# Side-chain edits in a minibinder against a Pseudoalteromonas solute-binding protein

This site asks one small protein to complement two kinds of surface: a helix rich in leucines and aromatic rings, and a neighboring region where exposed strand backbone and nonpolar patches lie among charged side chains. The target is a solute-binding protein family 3/N-terminal domain-containing protein from Pseudoalteromonas.

Target sequence: MKRLYYLALAWLSLLFINIPQAYSQNVPLTPITLSTTNDPRTPLYQQATQVLNVALAELGYELTVVTLPNKRSLSWANLGKVDGELFRVSDLDLASRPNLEQVEQAIAVVDQSVVGKDHIVVDGWPSMKDYTIAYERGTAFLDKNQARFKGVILVNDFHQAIELISMGRADITITSRATAARLLSVSPIMFADVKIHTPPLVEIKLHTYINKQLHPNLAKRLSHLLFKMKQNGRFEQLSQIE

Starting binder sequence: METEEEKKKKEIDKLVLEAAEEYFKKLPSLEDMTDEELEAFVEILRELRRALGPEGYKEVEQKVDSKFSLN

In silico complex, binder last:
Amino acid sequence: MKRLYYLALAWLSLLFINIPQAYSQNVPLTPITLSTTNDPRTPLYQQATQVLNVALAELGYELTVVTLPNKRSLSWANLGKVDGELFRVSDLDLASRPNLEQVEQAIAVVDQSVVGKDHIVVDGWPSMKDYTIAYERGTAFLDKNQARFKGVILVNDFHQAIELISMGRADITITSRATAARLLSVSPIMFADVKIHTPPLVEIKLHTYINKQLHPNLAKRLSHLLFKMKQNGRFEQLSQIE
Amino acid sequence: METEEEKKKKEIDKLVLEAAEEYFKKLPSLEDMTDEELEAFVEILRELRRALGPEGYKEVEQKVDSKFSLN
């Protein structure tokens, strides 16, 4: 195990030594590493990293996002083995993680939007009591809220949920606006009256957390920059998935 | 049109990505890595990010996701 690691590192280092600096960079930036437990394929991860790559570069940092096991992602950020955590909820327990500082401007908002036919009315959680939901097995947010719906049908993916809605076996499903838009655009099922309703049922803000012992004032500087980027449209532009 | 330097960088990036994939294949699951192994993994990801830039690093992220089947 250790021999394989050293051989791989040595091989990679030889490749990096042969890369001229003039090809890759004009100005050296300070490395910064943010940990996450999130899947790099998710739109949320991609949106956050696209914004943060730009914002941190303007502050003089070169971002690397690394995936860590769930228990180590936050603990290593607090210990300073990485520089922070990519994003967590607003009410993360900071008393148990005293070295972490929240970037007050959210880097992402997770919405839960209702998908269904035209007749569906979304007026907060109380309106959900009239509808049978179909949703993917293992969706923790929805599992916690099953009692709010008229009925629950567990499925294996979004396409099965849309099929049940189209057949009249379910009324709704719930996912993010971005996910629903993407999946509906590529669905092989031609059901013209299934749409994403507004407003979202819920919105959850996610924040980057920075180790303030390693980077005093960075969380505040980054929050200020993100605020400006939200005001001038750059945040929205960089948040779009290609 | 691509310059000769741009062509050379693309070939180097291709080799770097192939080496990264071979390294990832040999790793245990994230939960099974020791702290020493995980520290090395993080350092290699930092080097890959510096060498490949933000666009090239997206391929590294995809290979990490495929290796560990992240959710």

The binder has 71 residues and three helices. Helix 1 follows the target's N-terminal helix, helix 2 spans both surfaces, and helix 3 meets a target strand and the loop around Pro40. All structures and binding changes here are computed, not measured. Each candidate is made from, and compared with, the best design so far, called the template.

## Y57I

Binder Tyr57, in helix 3, rests on target Thr64 and hydrogen-bonds to the backbone of Val65. With isoleucine, predicted binding is far weaker, and no reliable complex emerges. The shorter side chain lacks a hydroxyl and probably cannot anchor helix 3 to the strand.

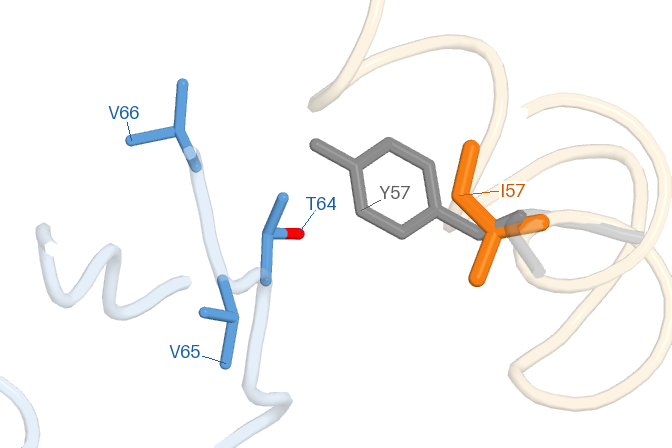
Y57I near target Thr64, Val65 and Val66, with the old side chain gray, the new one orange and target residues blue. The close-ups each come from a single predicted structure, whose polar contacts are dashed; only those that persist from model to model count as bonds in the text.

## K26T

Binder Lys26, at the end of helix 1, lies against target Leu4. The threonine candidate scores level with the template and is not retained. Thr26 only grazes Leu4, suggesting that lysine's longer reach contributes little.

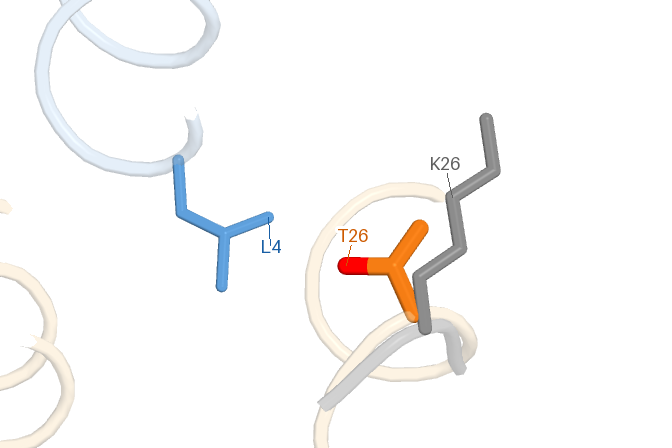
K26T beside target Leu4.

## L30G

Leu30, in the binder's first loop, contacts target Pro69. Removing its side chain leaves predicted binding essentially unchanged. Gly30 makes only marginal contact with target Pro69 and Arg72, so the leucine's packing appears dispensable.

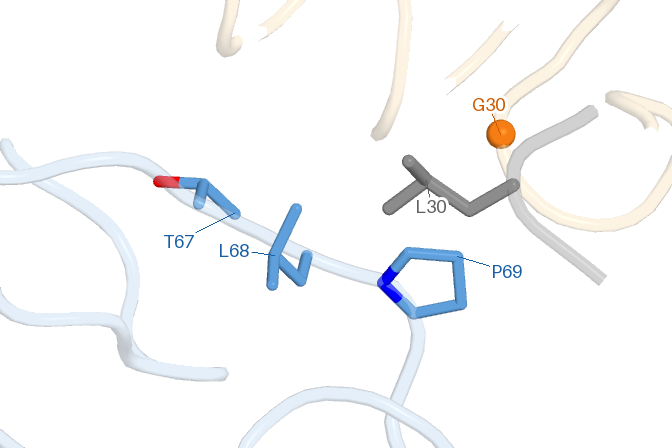
L30G with target Thr67, Leu68 and Pro69.

## L38V+R49L

In helix 2, binder Leu38 nestles among target Leu68, Pro69, Arg72 and Trp76. Binder Arg49 forms a salt bridge with target Glu62, hydrogen-bonds to the Leu63 backbone and touches Thr64. The candidate scores far below the template and cannot be placed with confidence. Valine may underfill the pocket, and leucine cannot supply arginine's polar bonds, but their effects are not separated.

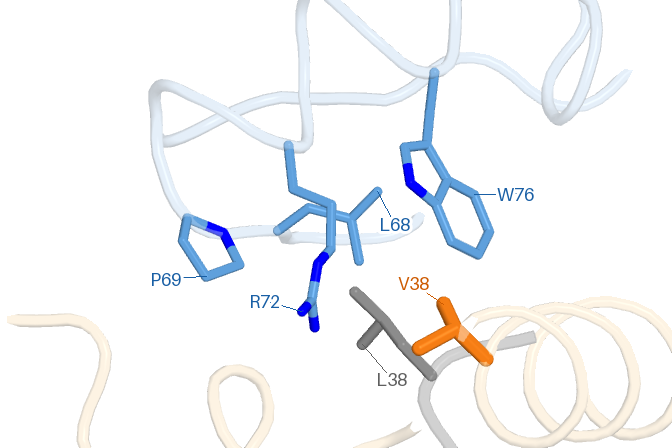
L38V among target Leu68, Pro69, Arg72 and Trp76.

## E61I

Binder Glu61, in helix 3, contacts target Pro40 and Tyr45, hydrogen-bonding to the latter. Isoleucine is predicted to improve binding, and this candidate becomes the template. Ile61 keeps the Pro40 contact without the hydrogen bond, while binder Gln62 reaches target Arg41 and binder Leu70 reaches target Leu68 and Pro69. A nonpolar side chain plausibly suits the proline ring better than a carboxylate, which is costly to remove from water.

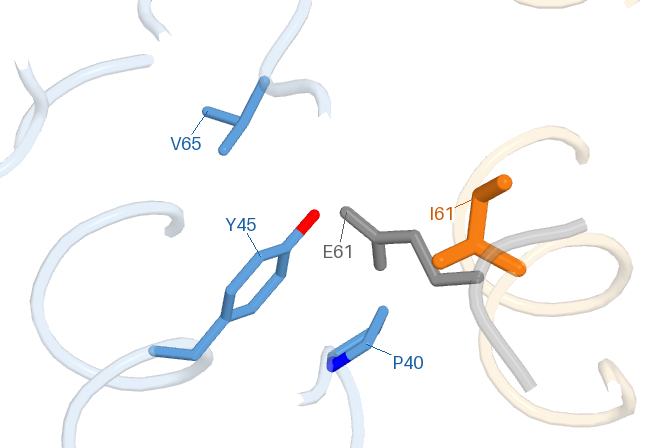
E61I with target Pro40, Tyr45 and Val65.

## E39A

Binder Glu39, in helix 2, leans on target Trp76 and pairs with Lys81. Alanine makes no appreciable difference to the score. It loses the salt bridge and scarcely reaches Trp76; the ion pair may be worth little in competition with water.

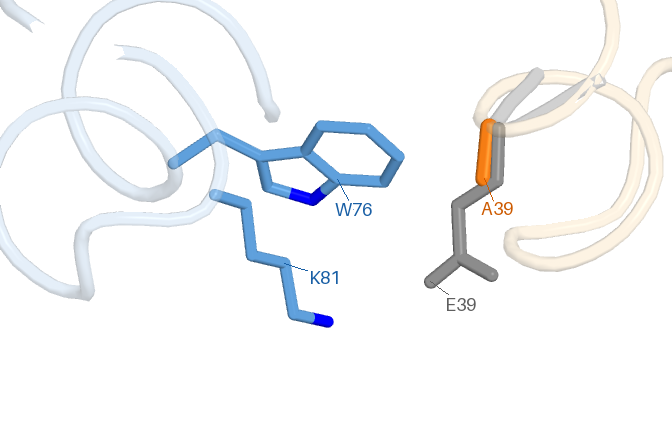
E39A beside target Trp76 and Lys81.

## V42I+L52E

In helix 2, binder Val42 sits against target Val66, while binder Leu52 has no persistent target contact. This candidate is a much poorer predicted binder, with no dependable binding geometry. Isoleucine could crowd a snug site, or glutamate could disturb the binder's own packing.

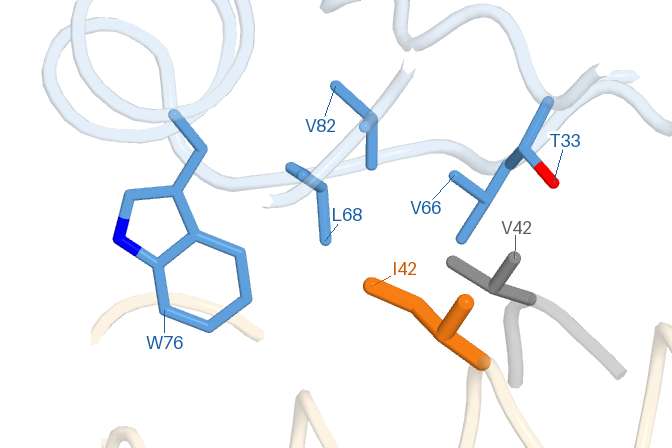
V42I with target Thr33, Val66, Leu68, Trp76 and Val82.

## V16Y+V42M

Binder Val16, in helix 1, touches target Leu15 and Phe16, and binder Val42 meets target Val66. Enlarging both is predicted to impair binding severely, and the complex becomes uncertain. Both candidates with a larger residue 42 fare badly, which fits a tight space there, although each carries another edit that could be responsible.

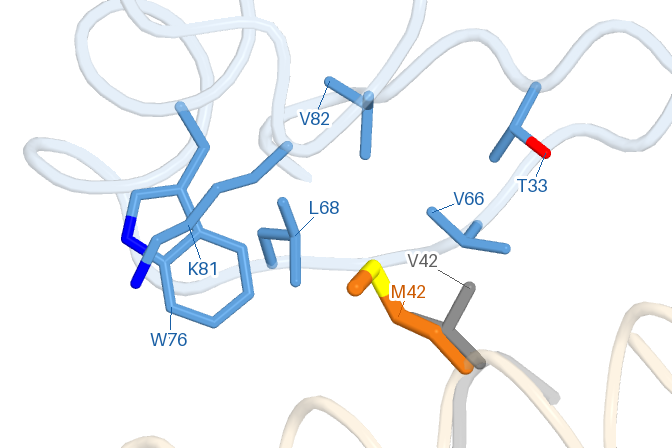
V42M with target Thr33, Val66, Leu68, Trp76, Lys81 and Val82.

## E31K+D35V

Binder loop residue Glu31 brushes target Pro69, while Asp35 in helix 2 pairs with target Arg72 and contacts Trp76. The candidate is far inferior by the score and has no trustworthy docked arrangement. Losing the salt bridge and adding positive charge near a basic patch are both plausible causes.

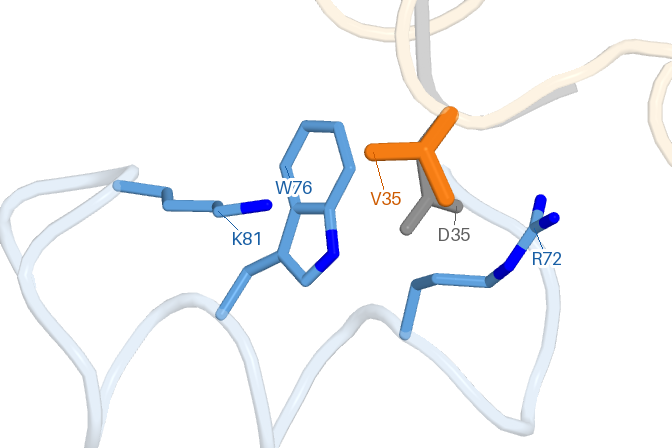
D35V, with the variant laid onto the earlier design's pose, near target Arg72, Trp76 and Lys81.

## D65Y

In the template, binder Asp65 of helix 3 only skims target Arg41. Predicted binding is stronger with tyrosine, which is carried forward alongside E61I. Tyr65 lies against target Pro40 and Thr67 and hydrogen-bonds to the Thr67 backbone, probably turning a loosely engaged position into an anchor. Elsewhere, binder Asp35 gains a salt bridge to target Lys81, while binder Val16 and Leu70 lose some packing.

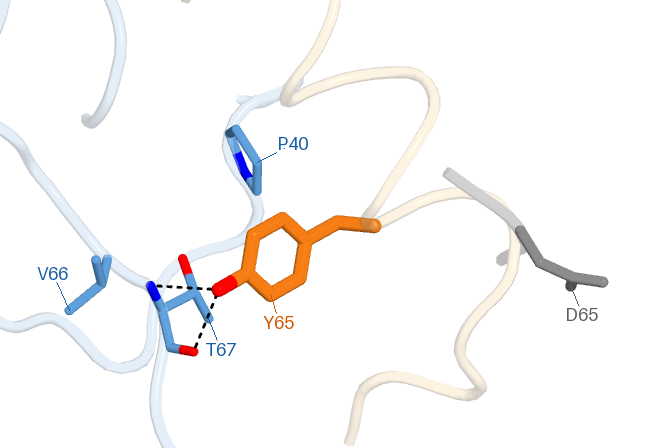
D65Y, with the old binder laid onto the new pose, near target Pro40, Val66 and Thr67.

## K26L+R49Y

Binder Lys26 now touches target Met1 and Leu4, and binder Arg49 engages target Glu62, Thr64 and the Leu63 backbone. The candidate scores below the template. Leu26 retains the Leu4 contact, and Tyr49 meets Thr64 and hydrogen-bonds to Glu62, but the salt bridge and backbone bond disappear. Binder Asp35 also loses target Trp76 and Lys81. Since position 26 tolerates other edits, R49Y is the likelier cause, though it is not tested alone.

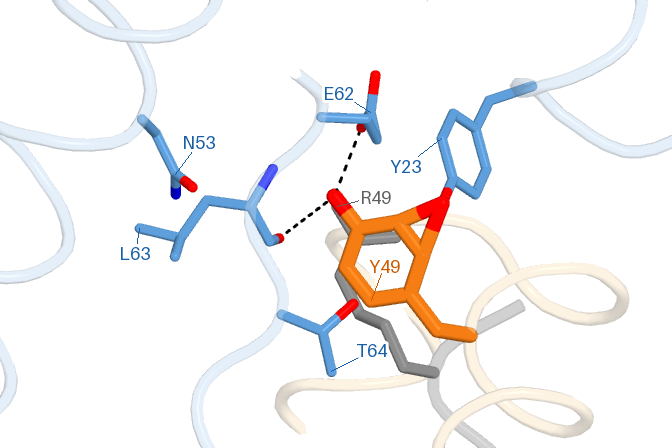
R49Y with target Tyr23, Asn53, Glu62, Leu63 and Thr64.

## K26T on the E61I+D65Y template

Threonine again replaces binder Lys26, here in contact with target Met1 and Leu4. The score hardly moves, and the template stands. Thr26 has no lasting target contact and binder Ala19 leaves target Trp11, suggesting that these contacts matter little.

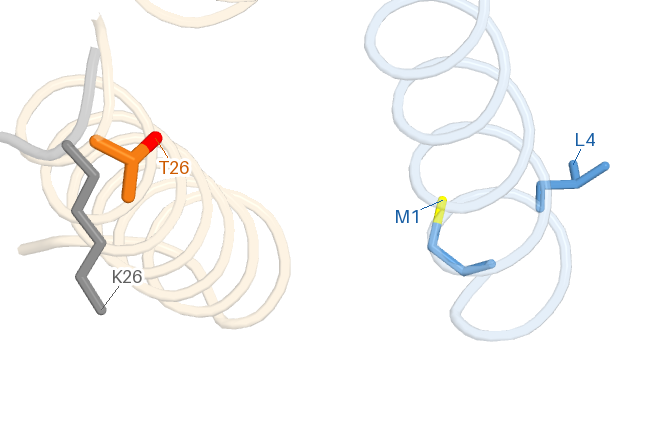
K26T beside target Met1 and Leu4.

## K26N+R50D

Binder Lys26 contacts target Met1 and Leu4, while Arg50 in helix 2 lightly touches target Glu62. The candidate is a comparable predicted binder. Asn26 keeps the Leu4 contact, and Asp50 puts a negative charge close to Glu62. The contacts do not explain why this repulsion carries no evident cost.

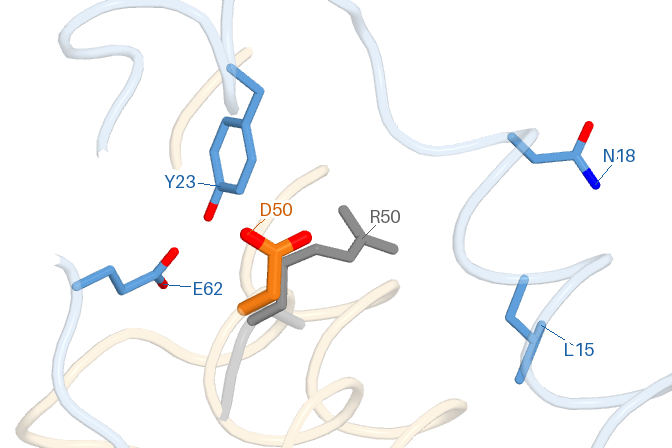
R50D with target Leu15, Asn18, Tyr23 and Glu62.

## E47K

Binder Glu47, in helix 2, makes glancing contact with target Leu12. Reversing its charge leaves predicted binding about the same. Lys47 lies against target Phe16, presumably through its methylene groups, and helix 1 gains contacts with target Leu12, Phe16 and Tyr23. Added contacts thus need not raise the score.

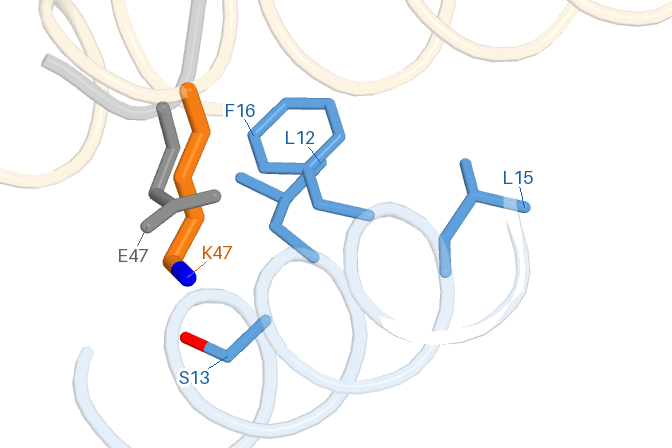
E47K with target Leu12, Ser13, Leu15 and Phe16.

## E47L

The same binder glutamate, at the fringe of target Leu12, becomes leucine. The candidate scores on a par with the template. Leu47 also reaches target Phe16, so covering that ring seems insufficient by itself.

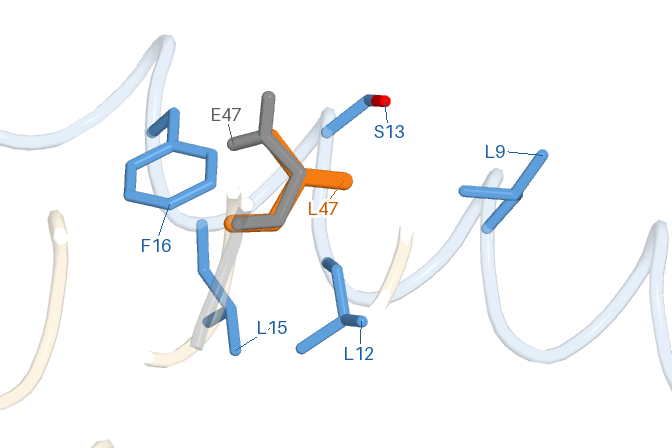
E47L with target Leu9, Leu12, Ser13, Leu15 and Phe16.

## E5H

Binder Glu5, early in helix 1, has no stable target partner in the template. Histidine is predicted neither to improve nor to impair binding. His5 and binder Lys9 now meet target Tyr23, perhaps too peripherally to matter.

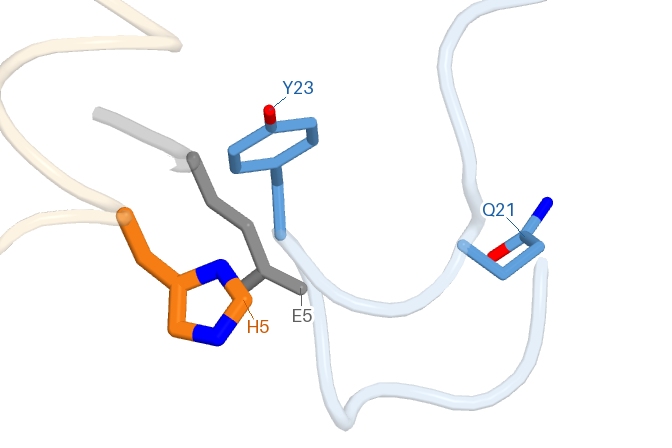
E5H beside target Gln21 and Tyr23.

## K26T+E47K

This candidate replaces binder Lys26, which contacts target Met1 and Leu4, and binder Glu47, which grazes target Leu12. It scores above the template and takes its place. Thr26 meets target Leu4 and Tyr5, and Lys47 meets Phe16. Binder Val16, Ala20 and Tyr23 gain contacts with target Phe16, Leu12 and Leu9, respectively. Neither edit helps alone on the same template, so together they may seat helix 1 more closely along the target helix.

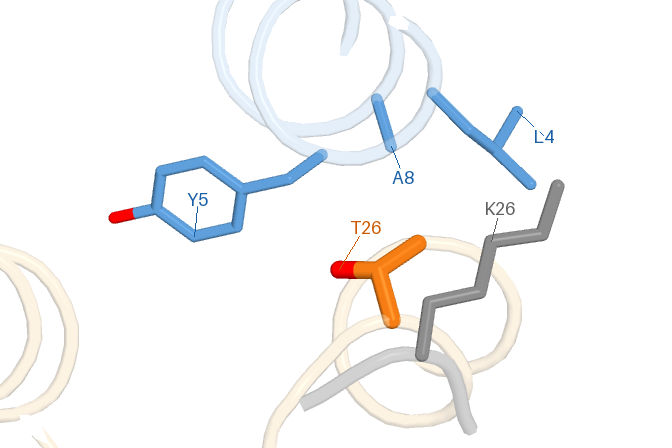
K26T, with the old binder laid onto the new pose, near target Leu4, Tyr5 and Ala8.

## K9Q

Binder Lys9, in helix 1, makes no sustained target contact in the template. Glutamine is equivalent by the score and is not kept. It only brushes target Tyr23, consistent with a minor role for this end of the helix.

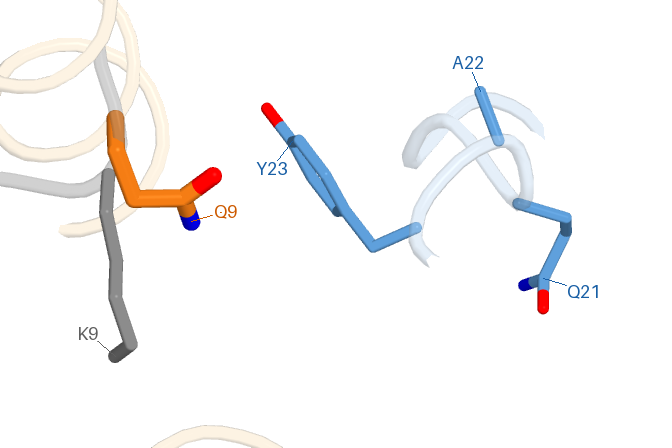
K9Q with target Gln21, Ala22 and Tyr23.

## K26T+E47K+E61I+D65Y

The best design overall carries these four edits. It is a far better predicted binder than the start, and its interface is modelled with confidence.

Final binder sequence: METEEEKKKKEIDKLVLEAAEEYFKTLPSLEDMTDEELEAFVEILRKLRRALGPEGYKEVIQKVYSKFSLN

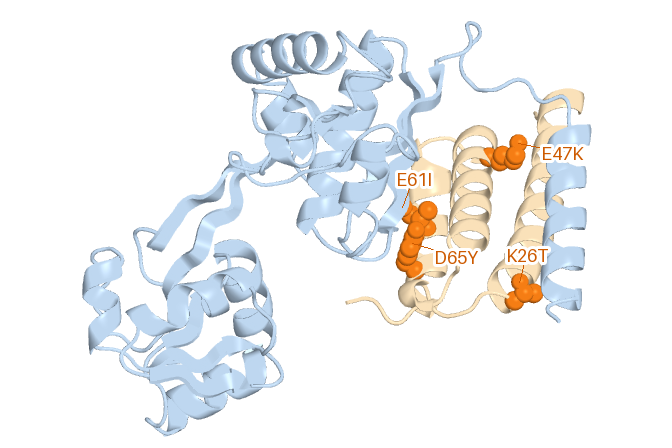
The final complex, with the target pale blue, the binder pale orange and the side chains changed by K26T+E47K+E61I+D65Y as orange spheres.

## What the target asks of a binder

The predictions favor side chains that both pack against the target's exposed strand and hydrogen-bond to its backbone, as binder Tyr57 and Tyr65 do, together with a nonpolar residue at 61 against target Pro40. Along the target's hydrophobic helix, they favor binder Thr26 and Lys47 as a pair.

Less certainly, because the evidence comes from paired edits, they favor keeping the helix 2 contacts: an acid at 35 for target Arg72, leucine at 38 beside Trp76, a compact valine at 42 against Val66, and arginine at 49 for Glu62 and the Leu63 backbone.

Binder positions 5, 9, 30, 39 and 50 tolerate the edits tried without predicted gain. The predictions argue against trading Tyr57 for a shorter aliphatic residue, and probably against shrinking residue 38, enlarging 16 or 42, placing a charge at 52, or removing the charges at 35 and 49.